# Editing a minibinder against a cupin type-2 domain-containing protein

The target is a bacterial cupin type-2 domain-containing protein.

Target sequence: MNKRRSFCSGFAVLLVSFTAMAQEQGVIKPQLLLSEIVQGMPRGEKQEVRVLTANFEPGDKTMLHTHRFPVTVYVLEGTFTLEMEGRDPVTVKAGQATTMPPFVKMTGYNRSKTDPLRLVLFNVSDPNAPYLDPVH

Starting binder: MSKEMLKNYINMLRLMYRNMSEEWLEEMARNILEQLMGDESKEEAIELFKEALEEVGEEDDGSSDLSDEEFEEFYELMKAVAEELQ

Every structure and binding outcome here comes from prediction, and none has been measured.

## Binder side chains facing the target's loops

Q: Is p.Tyr9Ile a gain or a loss for binding?

A: A large predicted loss. In the starting design, our first incumbent, Tyr9 on helix 1 rests against target Met63 and hydrogen-bonds to its backbone. With isoleucine, the binder has no reliable placement, perhaps because the shorter side chain lacks both the ring and the bonding hydroxyl.

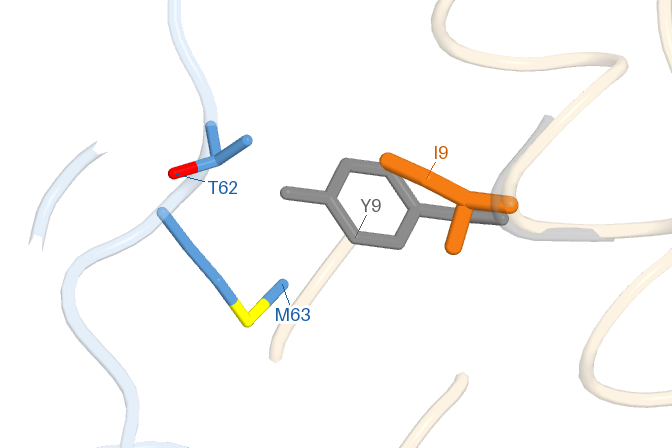
The p.Tyr9Ile edit overlaid on the incumbent's pose, with the old side chain gray, the new one orange, and target Thr62 and Met63 blue. Only one of the repeated predictions is pictured each time, with dashes for its possible hydrogen bonds; the text counts only contacts that most of the models share.

Q: Does p.Met16Tyr + p.Gln35Glu help or hurt?

A: It hurts badly in the prediction. Binder Met16 on helix 1 lies against target Pro130 and Tyr131, while Gln35 on helix 2 touches target Met63. The variant yields no convincing complex. Either the bulky ring or the new negative charge could be responsible.

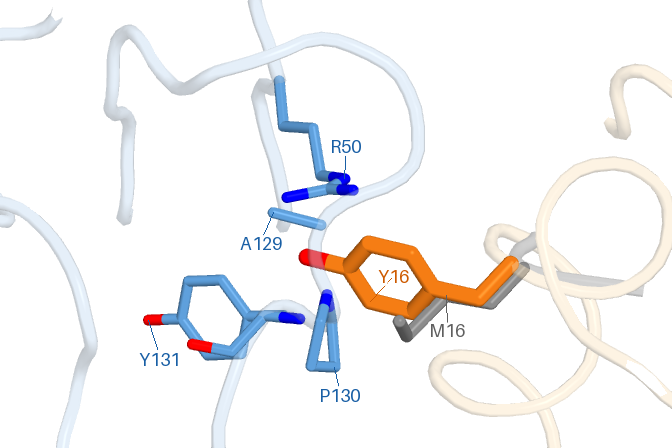
The p.Met16Tyr edit overlaid on the incumbent's pose, with target Arg50, Pro130 and Tyr131.

Q: Does p.Met5Phe + p.Tyr9Lys weaken or strengthen the binder's grip?

A: It greatly weakens the modelled grip. Binder Met5 on helix 1 contacts target Phe56 and Asp60, one turn from the binder's Tyr9. The variant's position is uncertain. A rigid ring may fit poorly at 5, or lysine may be a poor substitute beside target Met63.

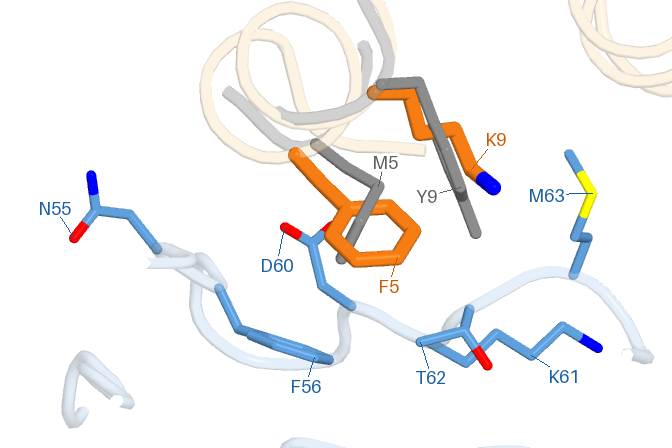
The p.Met5Phe + p.Tyr9Lys edits overlaid on the incumbent's pose, with target Phe56, Asp60 and Met63.

## Helix 1 beside target Asn55 and Glu57

Q: Is p.Glu4Gln a gain or a loss?

A: A large predicted gain, and it becomes the incumbent. Binder Glu4 hydrogen-bonds to target Asn55 but puts its negative charge near target Glu57. Neutral glutamine touches both residues without that bond, suggesting that relief from repulsion outweighs the bond's loss. Binder Met5 also picks up target Thr62, and binder Leu15 meets target Leu52.

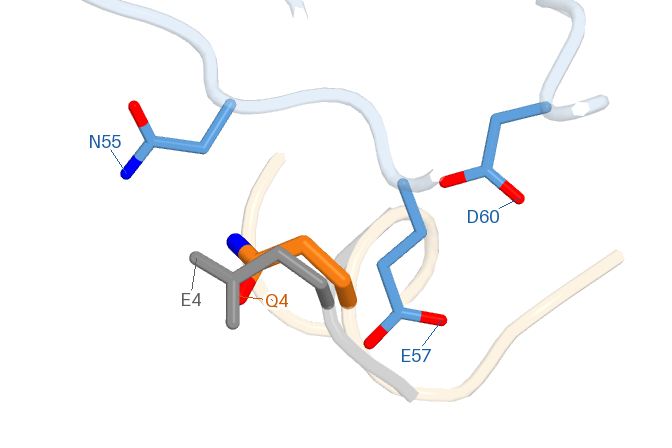
The p.Glu4Gln edit beside target Asn55, Glu57 and Asp60.

Q: Does p.Ser2Tyr + p.Asn8Leu help or hurt?

A: It is predicted to hurt severely. Ser2, in the binder's opening loop, hydrogen-bonds to target Asp60. Binder Asn8 touches target Ala54 and bonds to the backbone of target Asn55. No dependable pose emerges after the edits. Leucine's side chain cannot hydrogen-bond, and tyrosine may be too long to replace serine.

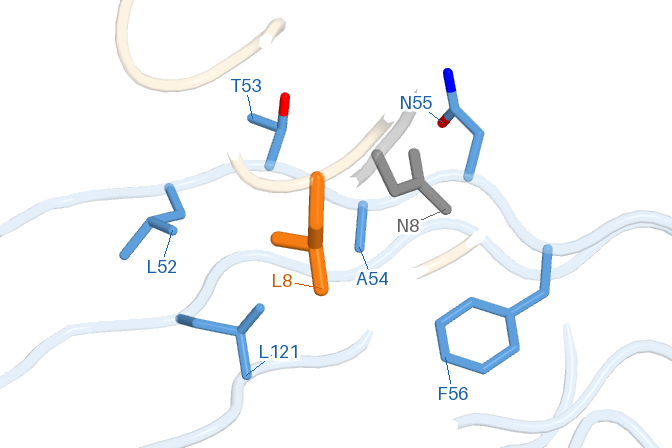
The p.Asn8Leu edit beside target Ala54, Asn55 and Phe56.

Q: Does p.Met5His + p.Met12Val loosen or tighten the grip?

A: It sharply loosens the computed grip. Binder Met5 contacts target Phe56, Asp60 and Thr62, while Met12, further along helix 1, sits among target Leu52, Tyr131 and Leu132. The variant cannot be placed with confidence. Histidine may be too polar, or branched valine too short and awkward in a helix.

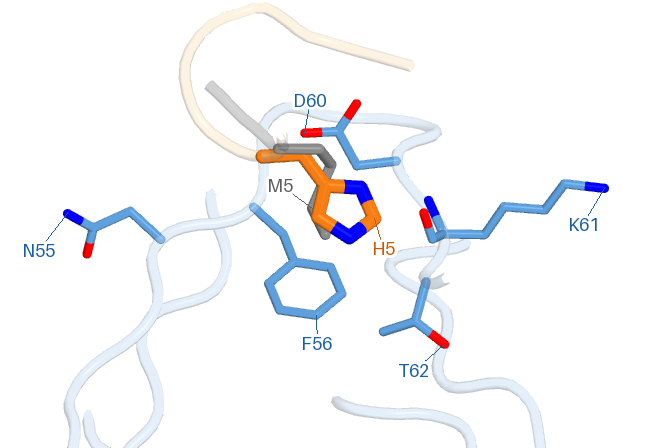
The p.Met5His edit overlaid on the incumbent's pose, with target Phe56, Asp60 and Thr62.

## Nonpolar contacts at target Pro134, Leu52 and Met63

Q: Is p.Met28Ala a gain or a loss for binding?

A: A large computed loss. Binder Met28 on helix 2 leans on target Pro134, and with alanine the binding arrangement becomes uncertain. A lone methyl group probably cannot cover the proline's nonpolar ring as methionine does.

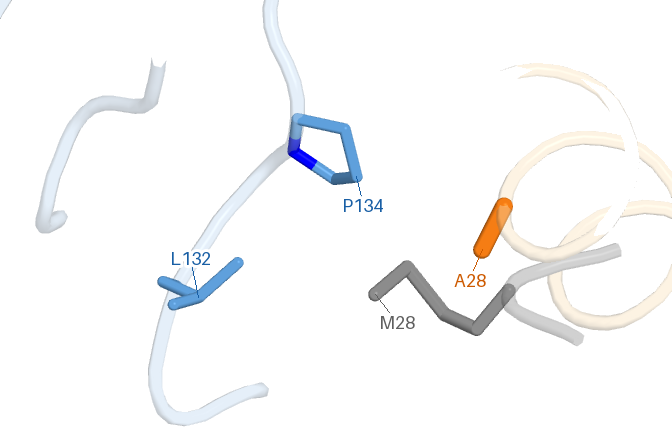
The p.Met28Ala edit beside target Leu132 and Pro134.

Q: Does p.Leu15Phe + p.Gln35His help or hurt?

A: Neither, by prediction, so the incumbent stays. Binder position 15 still touches target Leu52, and position 35 still touches target Met63, although binder Met5 loses target Thr62. Both sites seem able to accommodate a ring, at least in this combination.

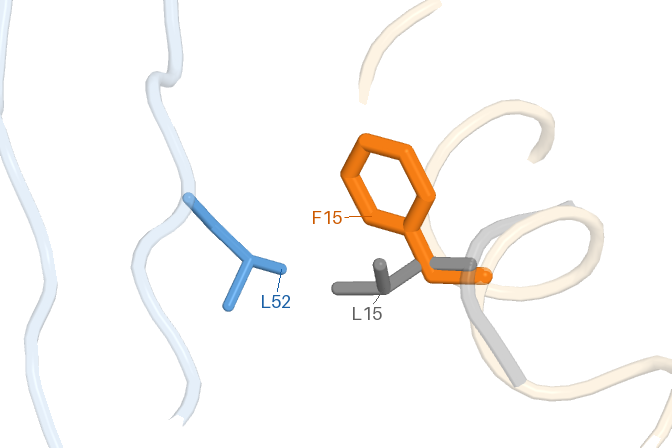
The p.Leu15Phe edit beside target Leu52.

Q: Does p.Tyr9Trp weaken or strengthen the grip?

A: It greatly weakens the predicted grip. Binder Tyr9's packing and backbone bond at target Met63 give way to an unresolved pose. Tryptophan is aromatic but larger, with no hydroxyl. Together with the isoleucine result, this suggests that the site depends on tyrosine's particular shape and bonding geometry.

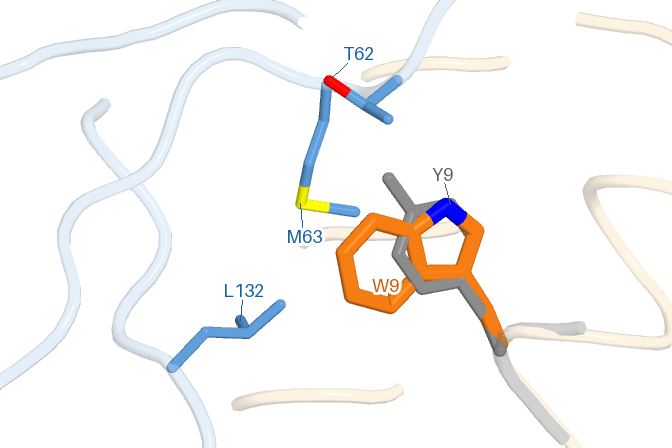
The p.Tyr9Trp edit beside target Thr62, Met63 and Leu132.

## Helix 1 along the target strand

Q: Is p.Gln4Met + p.Asn8Met a gain or a loss?

A: A large predicted loss. Binder Met4 keeps glutamine's contacts with target Asn55 and Glu57. Binder Met8 still touches target Ala54, but the bond to the target's Asn55 backbone disappears. Packing on target Leu52 and Thr62 also goes, and new hydrogen bonds to target Asp60 and Leu64 apparently do not compensate. The missing Asn8 bond is a plausible cause, though the paired edits leave that open.

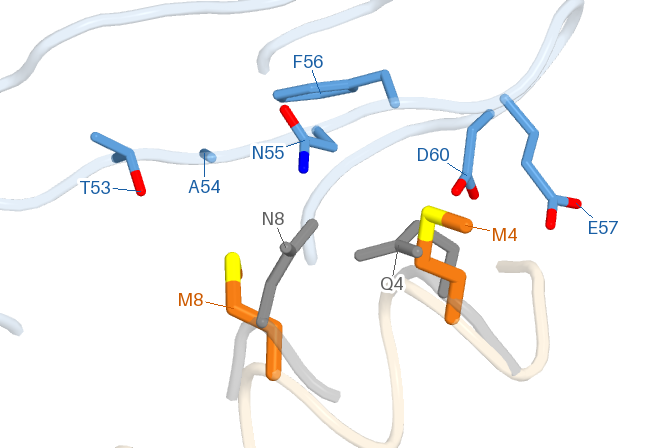
The p.Gln4Met + p.Asn8Met edits beside target Ala54, Asn55 and Glu57.

Q: Does p.Asn8Ile help or hurt?

A: It hurts predicted binding badly. Where binder Asn8 meets target Ala54 and the Asn55 backbone, isoleucine gives no trustworthy pose. All the nonpolar replacements tried here appear in much poorer designs, consistent with the target strand needing a hydrogen-bonding partner.

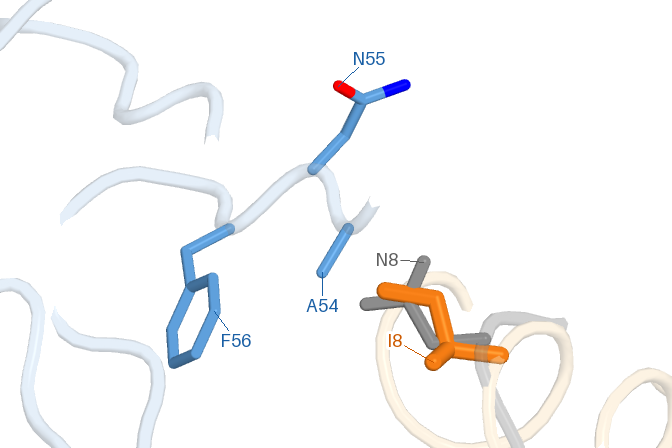
The p.Asn8Ile edit beside target Ala54, Asn55 and Phe56.

Q: Does p.Leu15Met loosen or tighten the grip?

A: Neither: the modelled grip is essentially unchanged, and the incumbent stays. Binder Met15 keeps leucine's contact with target Leu52 and also reaches target Arg50, while binder Met5 loses target Thr62. Reaching another residue need not improve a design.

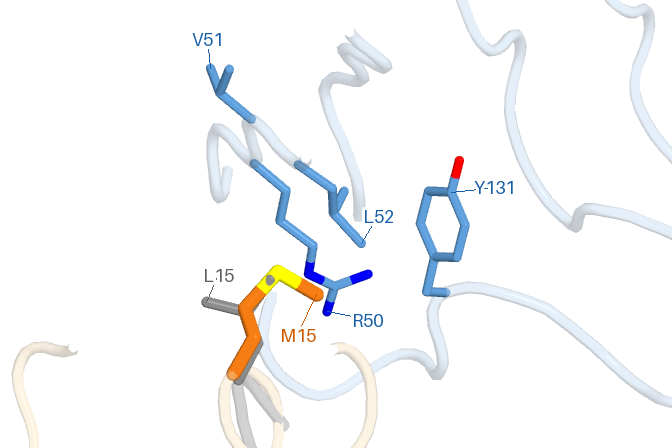
The p.Leu15Met edit beside target Arg50, Leu52 and Tyr131.

Q: Is p.Met5Tyr + p.Met12Gln a gain or a loss?

A: A large computed loss. The binder's Met5 lies against target Phe56 and its Met12 against target Leu52, Tyr131 and Leu132, but the variant has no credible docking position. Tyrosine may crowd the first site, or glutamine may be too polar for the second. Met5 has changed only alongside other residues, so its own importance is unsettled.

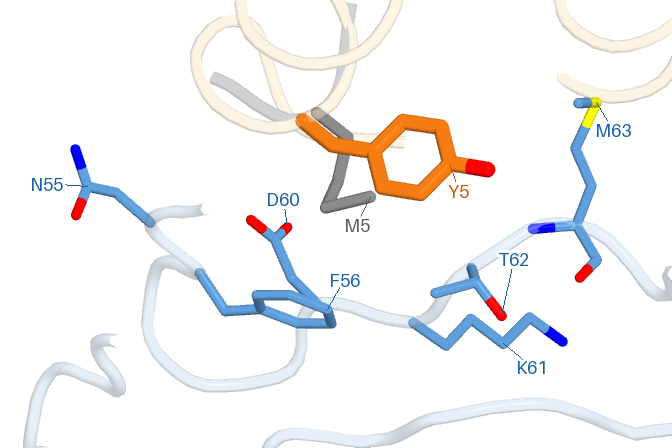
The p.Met5Tyr edit overlaid on the incumbent's pose, with target Phe56, Asp60 and Thr62.

## Around target Met63 and the Pro130 to His136 loop

Q: Does p.Gln35Ser + p.Phe74Leu help or hurt?

A: It helps in the prediction, and both edits join the incumbent. Binder Ser35 only grazes target Met63, where glutamine rests against it. Position 74, on binder helix 4, has no consistent target contact before or after.

Along helix 2, Trp24 gains a hydrogen bond to the backbone of target Leu132, Glu27 meets target Pro134, and Asn31 trades target His136 for Met63. Binder Met12 loses target Leu52, and binder Asn19 loses its bond to target Glu48. The smaller serine may let helix 2 settle differently, but the helix 4 edit could also contribute.

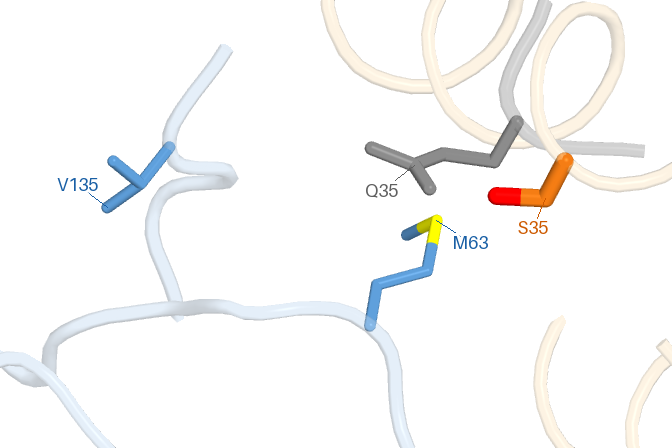
The p.Gln35Ser edit beside target Met63 and Val135.

Q: Does p.Met12Leu + p.Phe71Tyr weaken or strengthen the grip?

A: It strengthens the predicted grip, and both edits are carried forward. Binder Leu12 keeps methionine's contacts with target Tyr131 and Leu132, while position 71 on helix 4 makes no lasting target contact with either side chain. Binder Met16 shifts from target Pro130 and Tyr131 to Arg50, and binder Asn8 loses target Ala54. Leucine is longer than valine and less polar than glutamine, which may suit this patch, but the contacts do not clearly explain the gain or show which edit supplies it.

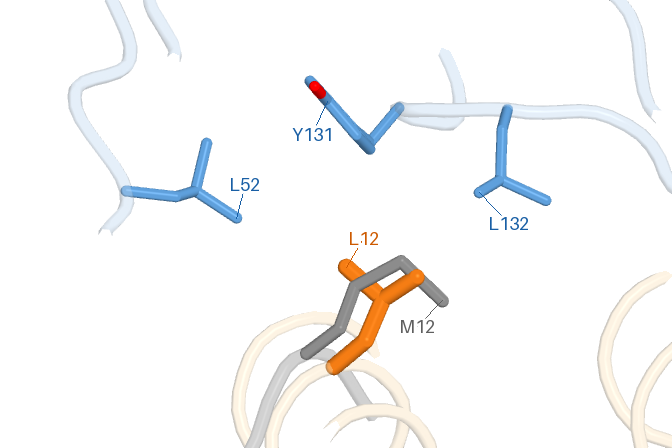
The p.Met12Leu edit beside target Leu52, Tyr131 and Leu132.

Q: Is p.Gln4Glu + p.Met28Ala a gain or a loss?

A: A large predicted loss, so the incumbent stays. Binder Glu4 regains its bond to target Asn55, along with the like charge near target Glu57. Binder Met28 covers target Leu132 and Pro134, whereas alanine only brushes the proline. Binder Ile32 also loses target Met63. The earlier single edits at positions 4 and 28 suggest that both changes contribute.

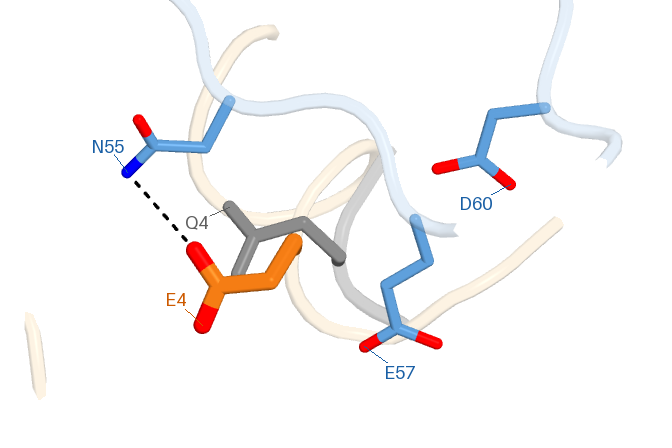
The p.Gln4Glu edit beside target Asn55, Glu57 and Asp60.

## The interface as a whole

The best design carries p.Glu4Gln + p.Met12Leu + p.Gln35Ser + p.Phe71Tyr + p.Phe74Leu. It is predicted to bind far better than the start, and its interface is modelled with confidence.

Final binder: MSKQMLKNYINLLRLMYRNMSEEWLEEMARNILESLMGDESKEEAIELFKEALEEVGEEDDGSSDLSDEEYEELYELMKAVAEELQ

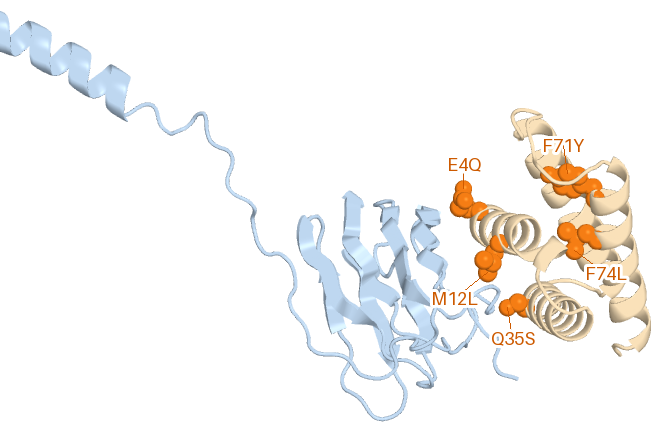
The final complex, with the target pale blue, the binder pale orange and side chains that differ from the start as orange spheres.

Against this target, the predictions favor side chains that hydrogen-bond to its backbone: binder Asn8 to target Asn55, and binder Tyr9 to target Met63. Binder Trp24 makes a similar bond to target Leu132, though no trial tests it. They also favor neutral glutamine at binder position 4, beside target Glu57, and substantial nonpolar side chains against the target loop carrying Tyr131, Leu132 and Pro134: leucine or methionine at 12, and methionine at 28.

Keeping the binder's Ser2 and Met5 looks prudent, although that evidence comes only from paired edits. Positions 15 and 35 appear more tolerant, with small serine at 35 in the best design. The predictions argue against a negative charge at binder position 4, a nonpolar residue at 8, replacing Tyr9, and trimming Met28 to alanine.